# Designing a minibinder against an immunoglobulin domain-containing protein

The target is an immunoglobulin domain-containing protein from Murinae.

Target sequence: MMAWEATYLLSSMLLLLLTSGSWAQDPEVLRTWEGKTVSVKCKYNPRYRLSEKTWCKEISEVACQPLVSSVSRGVEKLRFSIQEYSRFRFFTVTMTELKMADSGIYHCGFFRNRRNFISILKTIRLVVSKGAVYSVWFPWSVHFSSRM

Starting binder: ESLLERAKKYKFIGGFTPEDRKELYEFLREDVKEERKEESEESGEESEESEESEEEFYKEADEYLEEAKKKQ

Folding the sequences together gives this model.
């Protein structure tokens, strides 16, 4: 009797563990709306404390477009920034005023001894949605937007 | 772990050229050496070299790229 119930409990626990494991296989998904700000924390091995850190947007299975780096070189994205916390061995990437076109797969990483590829620390999928913005047109040219 | 699977830990800037394949292969070989050295805390013994050849890597990488294109 009790052995039968223990078998069910063990089976249920195994299913929960398998379900949890499936979450670890997929990249983290960040969902937000246009105009919002997101931040991503990227930890690194102390060995790479002095390495240049970067944030890039995936353009293919093998290629990524760098958008910002921990050094001032090529700071071309006004909306994206990196703040490094070397004592604690992480950096943060902040993306502000997000647009739907910013949706995609992103990687945080660093350059080792070669500048033509990035060593990946974390991958996220960013989904930026329009949000519930109501644009109402009136004949007298007044625009209304709901705040979301 | 094959060199192709290890290659997925990296992303290229710009395109992926034939010259990039050789550079990536050499880099991955170094990456394997560094990782095995770290795992061999007390031994100091050099880890055995990867058996995957450069030609095998190029073939696997090309197949992977073709598979990725089909998903698009």
């Amino acid at each position: 009797m009790m052995a039968w119930e223990a078998t069910y409990l063990l089976s249920s626990m195994l299913l929960l563990l398998l379900t949890s494991g499936s979450w670890a296989q997929d990249p983290e998904v960040l969902r937000t709306w246009e105009g919002k700000t997101v931040s991503v924390k990227c930890k690194y091995n102390p060995r790479y404390r002095l390495s240049e850190k970067t944030w890039c947007k995936e353009i293919s299975e093998v290629a990524c477009q760098p958008l910002v780096s921990s050094v001032s070189r090529g700071v071309e994205k006004l909306r994206f920034s990196i703040q490094e916390y070397s004592r604690f061995r992480f950096f943060t990437v902040t993306m502000t005023e997000l647009k739907m076109a910013d949706s995609g797969i992103y990687h945080c990483g660093f350059f080792r001894n070669r500048r033509n590829f990035i060593s990946i620390l974390k991958t996220i999928r960013l989904v930026v949605s329009k949000g519930a913005v109501y644009s109402v047109w009136f004949p007298w040219s007044v625009h209304f937007s709901s705040r979301m | 772990e094959s060199l192709l699977e290890r290659a997925k830990k990296y992303k290229f800037i710009g395109g992926f050229t034939p010259e990039d394949r050789k550079e990536l292969y050499e880099f991955l070989r170094e990456d394997v050496k560094e990782e095995r050295k770290e795992e061999s805390e007390e031994s100091g013994e050099e880890s055995e070299e990867s058996e995957e050849s450069e030609e095998e890597f190029y073939k696997e990488a090309d197949e992977y790229l073709e598979e990725a294109k089909k998903k698009q």

All structures here, and every judgement that binding rises, falls or holds, are computed rather than measured.

## The binder's strand and second helix

Round 1. If I introduce K11R, I13P and D20E into the starting binder, does binding go down?

Result: Yes, predicted binding drops sharply, and the start remains the template, the best design so far. There, binder Lys11 and Ile13 form backbone hydrogen bonds with target Ile118 and Asn116, while binder Asp20 only grazes that asparagine. The variant cannot be placed reliably on the target. Proline lacks the backbone NH used in strand pairing, making I13P a plausible but unproven culprit.

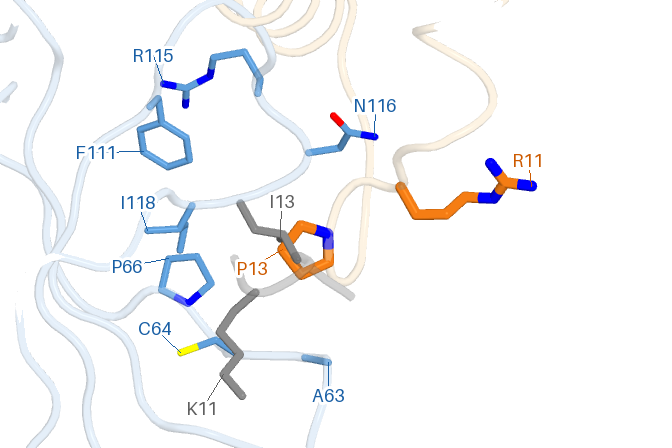
K11R and I13P laid onto the earlier design's pose, with old side chains gray, new ones orange and target residues, including Cys64, Asn116 and Ile118, blue. Only one of the repeated predictions is pictured each time, with dashes for its possible hydrogen bonds; the text counts only contacts that most of the models share.

Round 2. How would you characterise the effect of E23A?

Result: Unfavourable: predicted binding suffers. Glu23, in the binder's second helix, forms a salt bridge with target Arg114, hydrogen-bonds to target Asn116 and rests against target Phe117. Alanine hardly reaches them, and is probably too short and nonpolar to stand in.

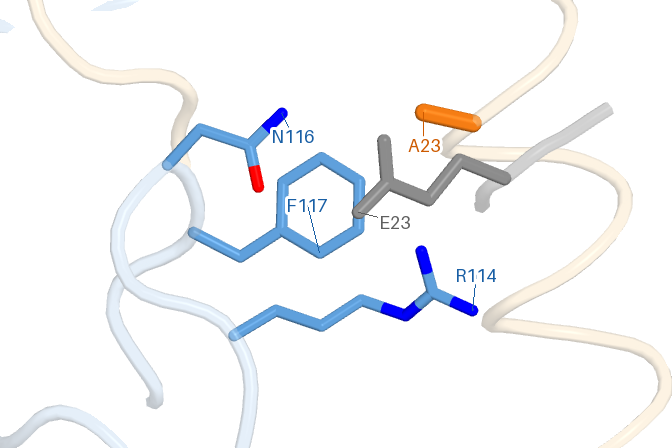
E23A beside target Arg114, Asn116 and Phe117.

Round 3. True or false: L24P would cost the binder some binding?

Result: True, a large loss is predicted. Binder Leu24 lies against target Phe117, and with proline there no dependable binding pose emerges. Proline probably disrupts the helix as well as removing a hydrophobic contact.

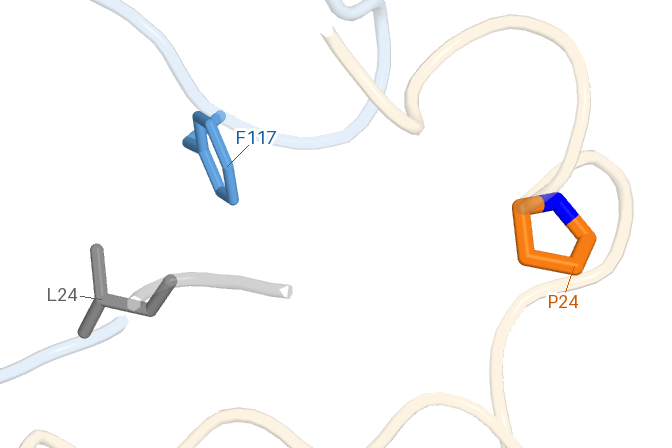
L24P laid onto the earlier design's pose, beside target Phe117.

Round 4. Is D31Q something I'd regret ordering?

Result: Probably; modelled binding gets worse. Binder Asp31's salt bridge with target Arg112 gives way to a hydrogen bond from neutral glutamine. Binder Tyr10 and Glu34 also lose their bonds to that arginine, and binder Tyr64 its hydrogen bond to target Glu61. The negative charge appears to matter.

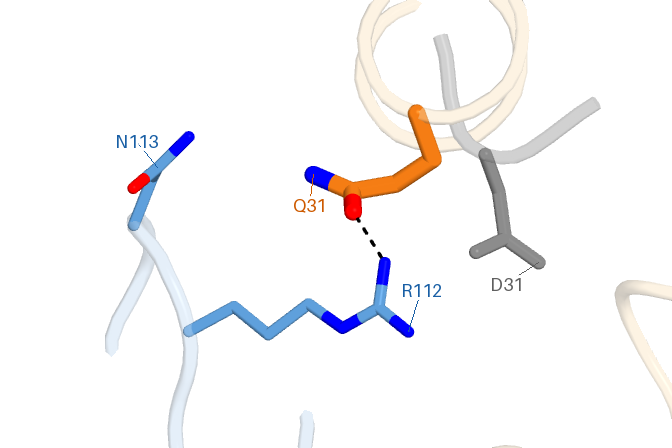
D31Q beside target Arg112 and Asn113.

Round 5. What is the verdict on K9Q, K11R and L24A?

Result: Strongly detrimental in the prediction. In the template, binder Lys9 bonds backbone to backbone with target Ile120, binder Lys11 pairs with target Glu58, and binder Leu24 meets target Phe117. The variant's placement is too uncertain to read contacts from. Losing leucine's bulk may be responsible, but the mutations are not separated here.

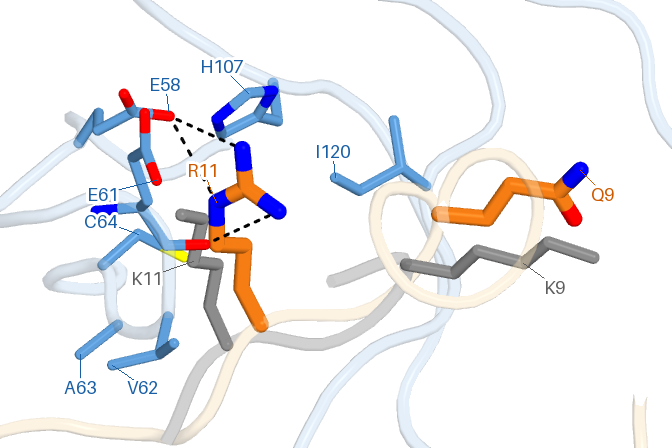
K11R and K9Q with target residues including Glu58, His107 and Ile120.

Round 6. So if I introduce L24Y, does binding go down?

Result: Yes, computed binding falls steeply. Leucine's contact with target Phe117 is exchanged for a complex with no trustworthy arrangement. Tyrosine may be too bulky or polar for the space. Taken with proline and alanine, it suggests that leucine's particular size and shape suit this spot.

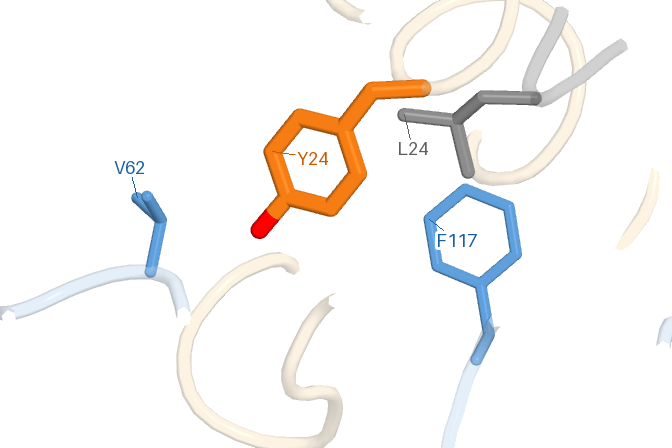
L24Y beside target Val62 and Phe117.

Round 7. How would you characterise K11R, F27T and K69L together?

Result: Favourable: predicted binding improves, and all three mutations enter the template. Binder Arg11 keeps lysine's salt bridge to target Glu58, adds a hydrogen bond to target His107, and gains packing against target Glu61, Ala63 and Ile118. Arginine's broad tip, rich in hydrogen-bond donors, plausibly fills this site better.

Binder Phe27 lies against target Arg112, Arg114 and Phe117; threonine keeps only the last of these but hydrogen-bonds to target Asn113. Binder position 69 makes no lasting contact either way. Target Arg114 trades its salt bridge with binder Glu30 for one with binder Asp20, and target Arg112 loses its bonds to binder Tyr10 and Glu34. No single mutation can take the credit.

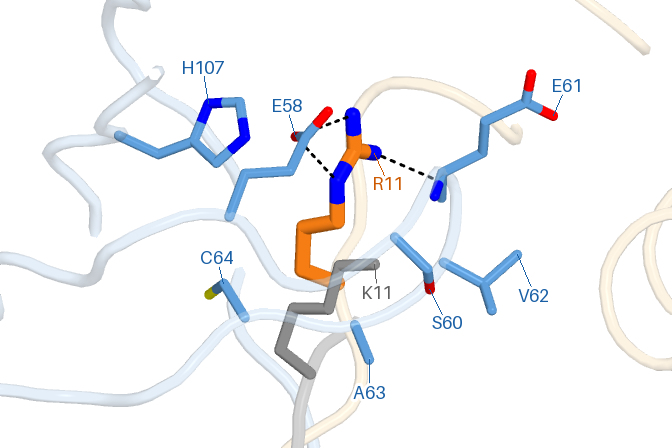
K11R with target residues including Glu58, Glu61 and His107.

Round 8. True or false: K9R, I13F and T27V would cost some binding?

Result: True, a loss is predicted. Binder Arg9 keeps the backbone bond to target Ile120. Binder Phe13 retains isoleucine's packing against target Pro66, Phe111 and Ile118, but not against target Cys64, Asn116 or Phe117. Binder Val27 gains contact with target Arg112 but has no hydroxyl to offer target Asn113. A poorly fitting ring or the missing hydrogen bond could each contribute.

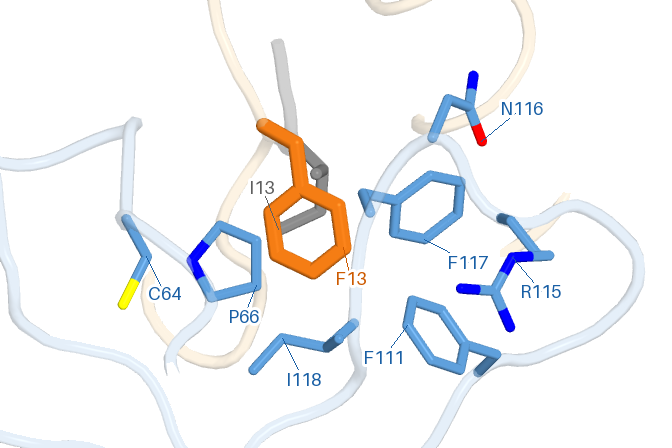
I13F with target residues including Pro66, Phe111 and Ile118.

## The strand and the rim of the interface

Round 9. Would I regret ordering A7L?

Result: No, it improves predicted binding and joins the template. Neither alanine nor leucine at this position in the binder's first helix steadily touches the target, and binder Phe12 loses its contact with target Phe117. The contacts do not explain the gain.

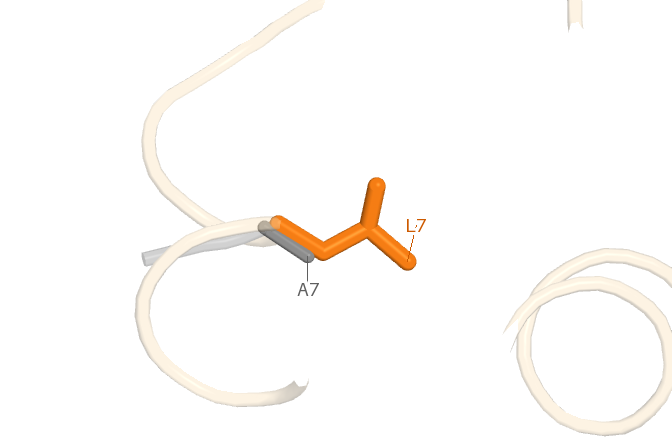
A7L, with no target residue close enough to draw.

Round 10. Verdict on E34V?

Result: Neutral in the prediction, so the template stands. Binder Glu34 now forms a salt bridge with target Arg47, which valine only brushes, and binder Gln72 loses its packing against target Ser60. This salt bridge seems dispensable, as charge pairs exposed to water often are.

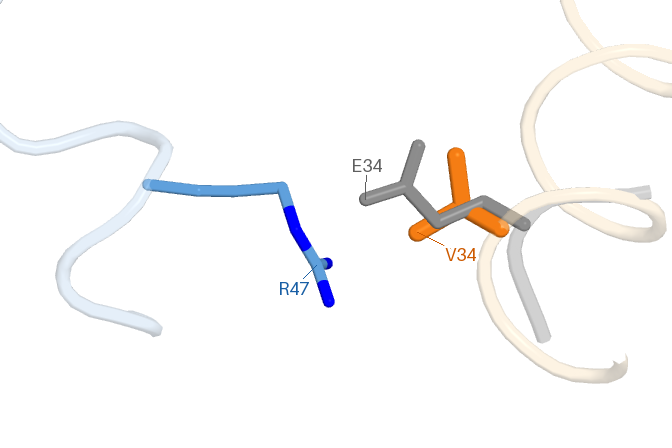
E34V beside target Arg47.

Round 11. If I introduce F12K, does binding go down?

Result: No, predicted binding goes up, and Lys12 is carried into the template. It keeps the backbone bonds to target Val62 and Cys64, while the side-chain contact moves from target Val62 to target Phe117. Binder Gly14 gains a backbone bond to target Cys64. Binder Tyr10 and Ile13 lose contact with target Phe117 as binder Glu23 gains it. Lysine's flexible hydrocarbon stem can lie along an aromatic ring, and may let the strand pair more fully.

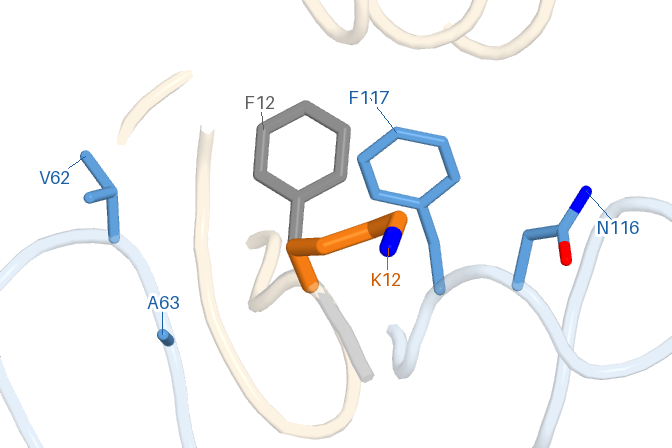
F12K beside target Val62, Ala63, Asn116 and Phe117.

Round 12. How would you characterise the effect of K12F, I13P and E34R?

Result: Very unfavourable: modelled binding suffers greatly. Binder Phe12 reverses the previous mutation and again meets target Val62. Binder Pro13 loses isoleucine's backbone bond to target Asn116 and its packing against target Ile118, and binder Gly14's new bond disappears. Binder position 34, lacking steady contact in this template, now hydrogen-bonds to target Tyr48 but sets a positive charge against target Arg47. Broken strand pairing is a likely contributor.

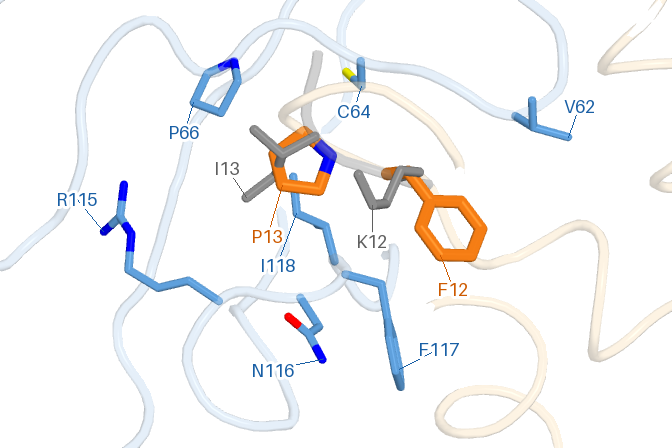
I13P and K12F with target residues including Val62, Pro66, Asn116 and Ile118.

Round 13. True or false: K12L, E23Y and A68L would cost some binding?

Result: True, and the predicted loss is large. Binder Leu12 makes the same contacts as lysine. Binder Tyr23 spreads across target Arg114, Arg115 and Phe117 but gives up glutamate's hydrogen bond to target Asn116. Binder Leu68 presses on target Glu61 and Val62, which alanine scarcely reaches. The bonds from binder Gly14 and Gln72 to target Cys64 and Ser60 vanish. Added packing apparently fails to repay lost hydrogen bonds, though the blame cannot be divided.

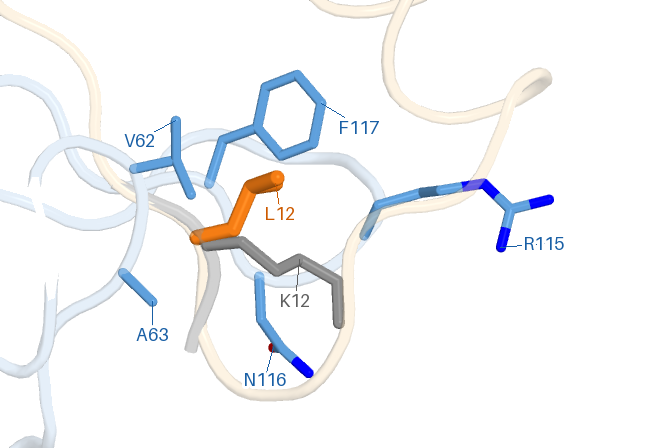
K12L with target residues including Val62, Ala63 and Phe117.

## Charged positions on the binder's helices

Round 14. Is E34R alone something I'd regret ordering?

Result: Not really; expected binding is about unchanged, and the template keeps Glu34. The glutamate has no steady partner, while arginine sits near the like charge of target Arg112 without evident cost. This points to the strand mutations as the likelier cause of round 12's loss.

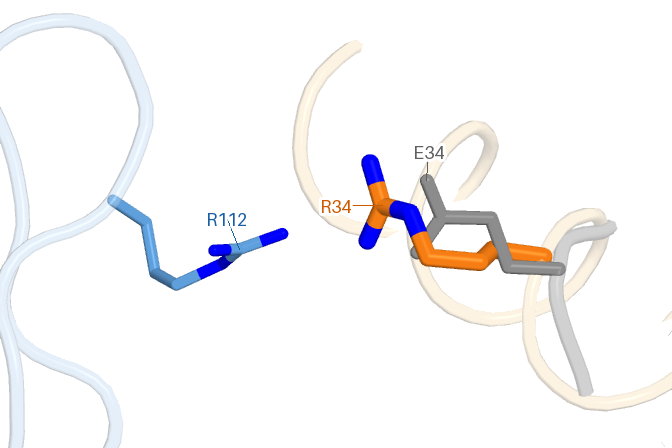
E34R beside target Arg112.

Round 15. Verdict on R6K?

Result: Predicted to be neutral, and not adopted. Neither side chain holds on to the target, and the positive charge is preserved. Elsewhere, binder Phe16 gains packing against target Phe117 while binder Glu38 loses packing against target Arg47.

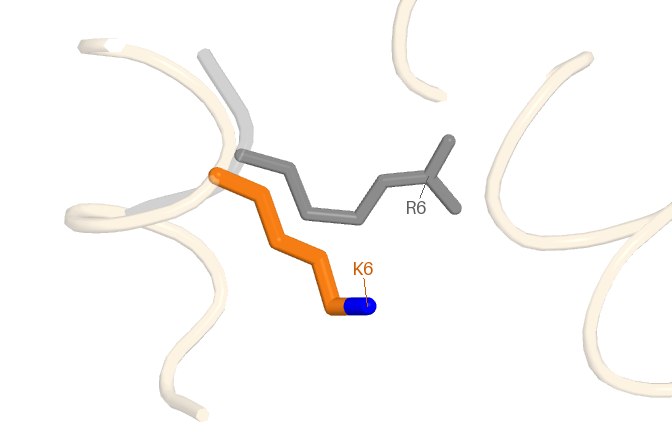
R6K, with no target residue near enough to show.

Round 16. So if I introduce E26K, does binding go down?

Result: No, it holds about steady in the prediction, and the template stays. Binder position 26 has no lasting target contact with either charge, which probably explains the tolerance. Hydrogen bonds from binder Arg11 to target His107 and from binder Glu23 to target Asn116 drop out, suggesting neither is essential.

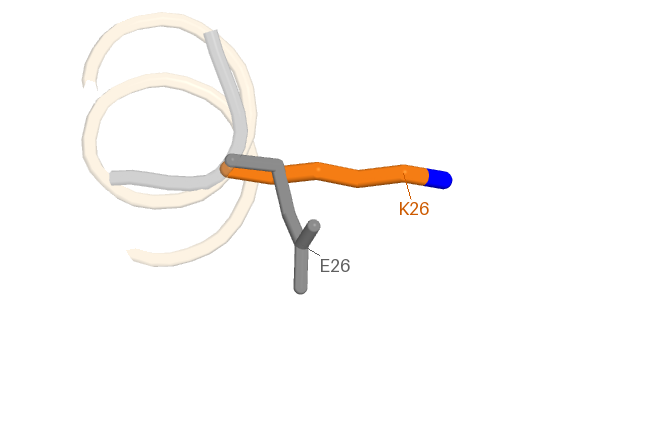
E26K, with no target residue within drawing range.

Round 17. How would you characterise the effect of D31L?

Result: Unfavourable: predicted binding weakens. Leucine only skims target Arg112, where aspartate forms a salt bridge, and new packing from binder Tyr10 onto that arginine does not compensate. Polar and hydrophobic replacements have now both fared worse, strengthening the case for a negative charge.

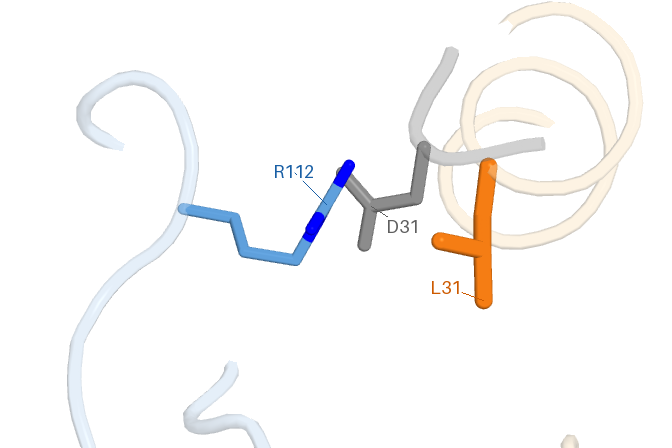
D31L beside target Arg112.

## The loop after the strand and the third helix

Round 18. True or false: K9R, G14P and K71E would cost some binding?

Result: True, computed binding declines. Binder Arg9 again preserves the backbone bond to target Ile120. Binder Pro14 touches target Ile59 and Gln65 but loses glycine's backbone bond to target Cys64, and binder Glu71 gives up lysine's faint contact with target Glu61. Binder Phe16 and Thr27 also let go of target Val62 and Asn113. Proline may disturb the end of the strand, though it is not tested alone.

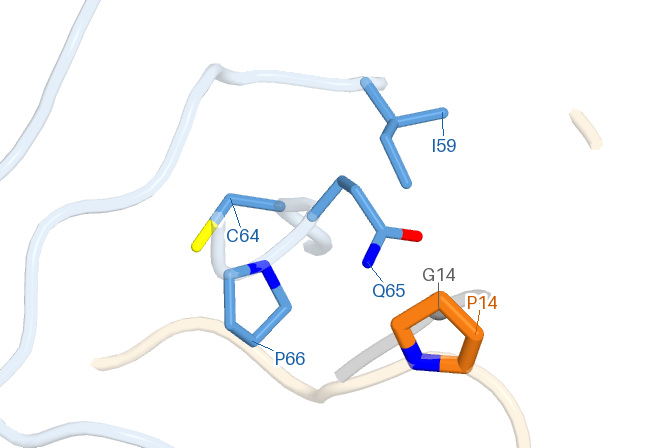
G14P beside target Ile59, Cys64, Gln65 and Pro66.

Round 19. Would I regret ordering A68L on its own?

Result: Probably; predicted binding gets worse. Alanine lightly touches target Glu61 and Val62, whereas leucine sits firmly against the glutamate. Binder Arg11 and Gln72 lose their hydrogen bonds to target His107 and Ser60. A bulky hydrophobic group may crowd this acidic loop, which could also explain part of round 13.

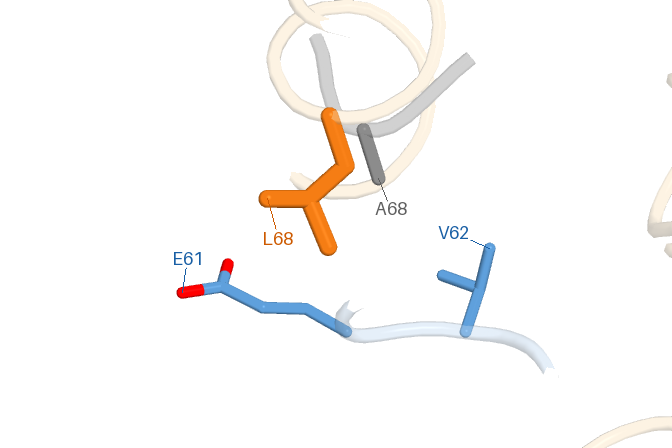
A68L beside target Glu61 and Val62.

## The whole interface

The best design comes from round 11. It carries A7L, K11R, F12K, F27T and K69L, and is predicted to bind far better than the start, with a confidently modelled interface.

Final binder: ESLLERLKKYRKIGGFTPEDRKELYETLREDVKEERKEESEESGEESEESEESEEEFYKEADEYLEEALKKQ

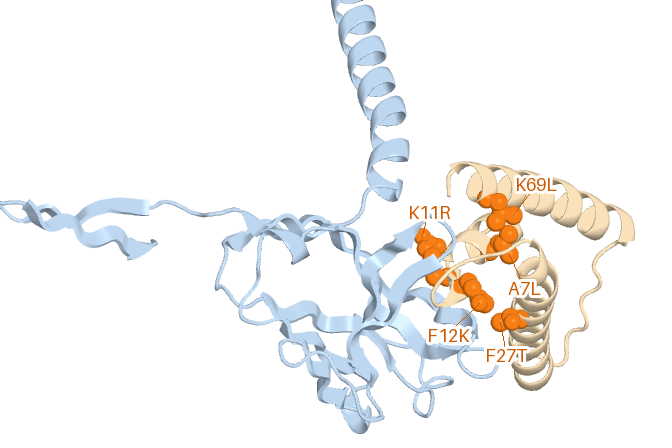
The final complex, with the target pale blue, the binder pale orange and side chains that differ from the start as orange spheres.

The predictions favour a binder whose residues 9 to 14 pair backbone to backbone with target Val62 and Cys64 on one side, and target Asn116, Ile118 and Ile120 on the other. Along that stretch, the best design has Arg11 reaching target Glu58 and His107, though its benefit is never isolated. Lysine is preferred to phenylalanine at binder position 12, branched Ile13 fits against target Pro66, Phe111 and Ile118, and binder Gly14 extends the pairing.

In the binder's second helix, they favour Glu23 beside target Asn116, Leu24 against target Phe117 and acidic Asp31 opposite target Arg112. Binder Thr27, adopted alongside other mutations, offers a hydroxyl to target Asn113. Binder Leu7 helps for reasons the contacts do not reveal, while binder positions 6, 26 and 34 tolerate the single mutations tried.

The predictions argue against proline in or just after the binder's strand, replacing its Leu24, trimming its Glu23 to alanine, neutralising its Asp31, or swapping its small Ala68 for bulky leucine.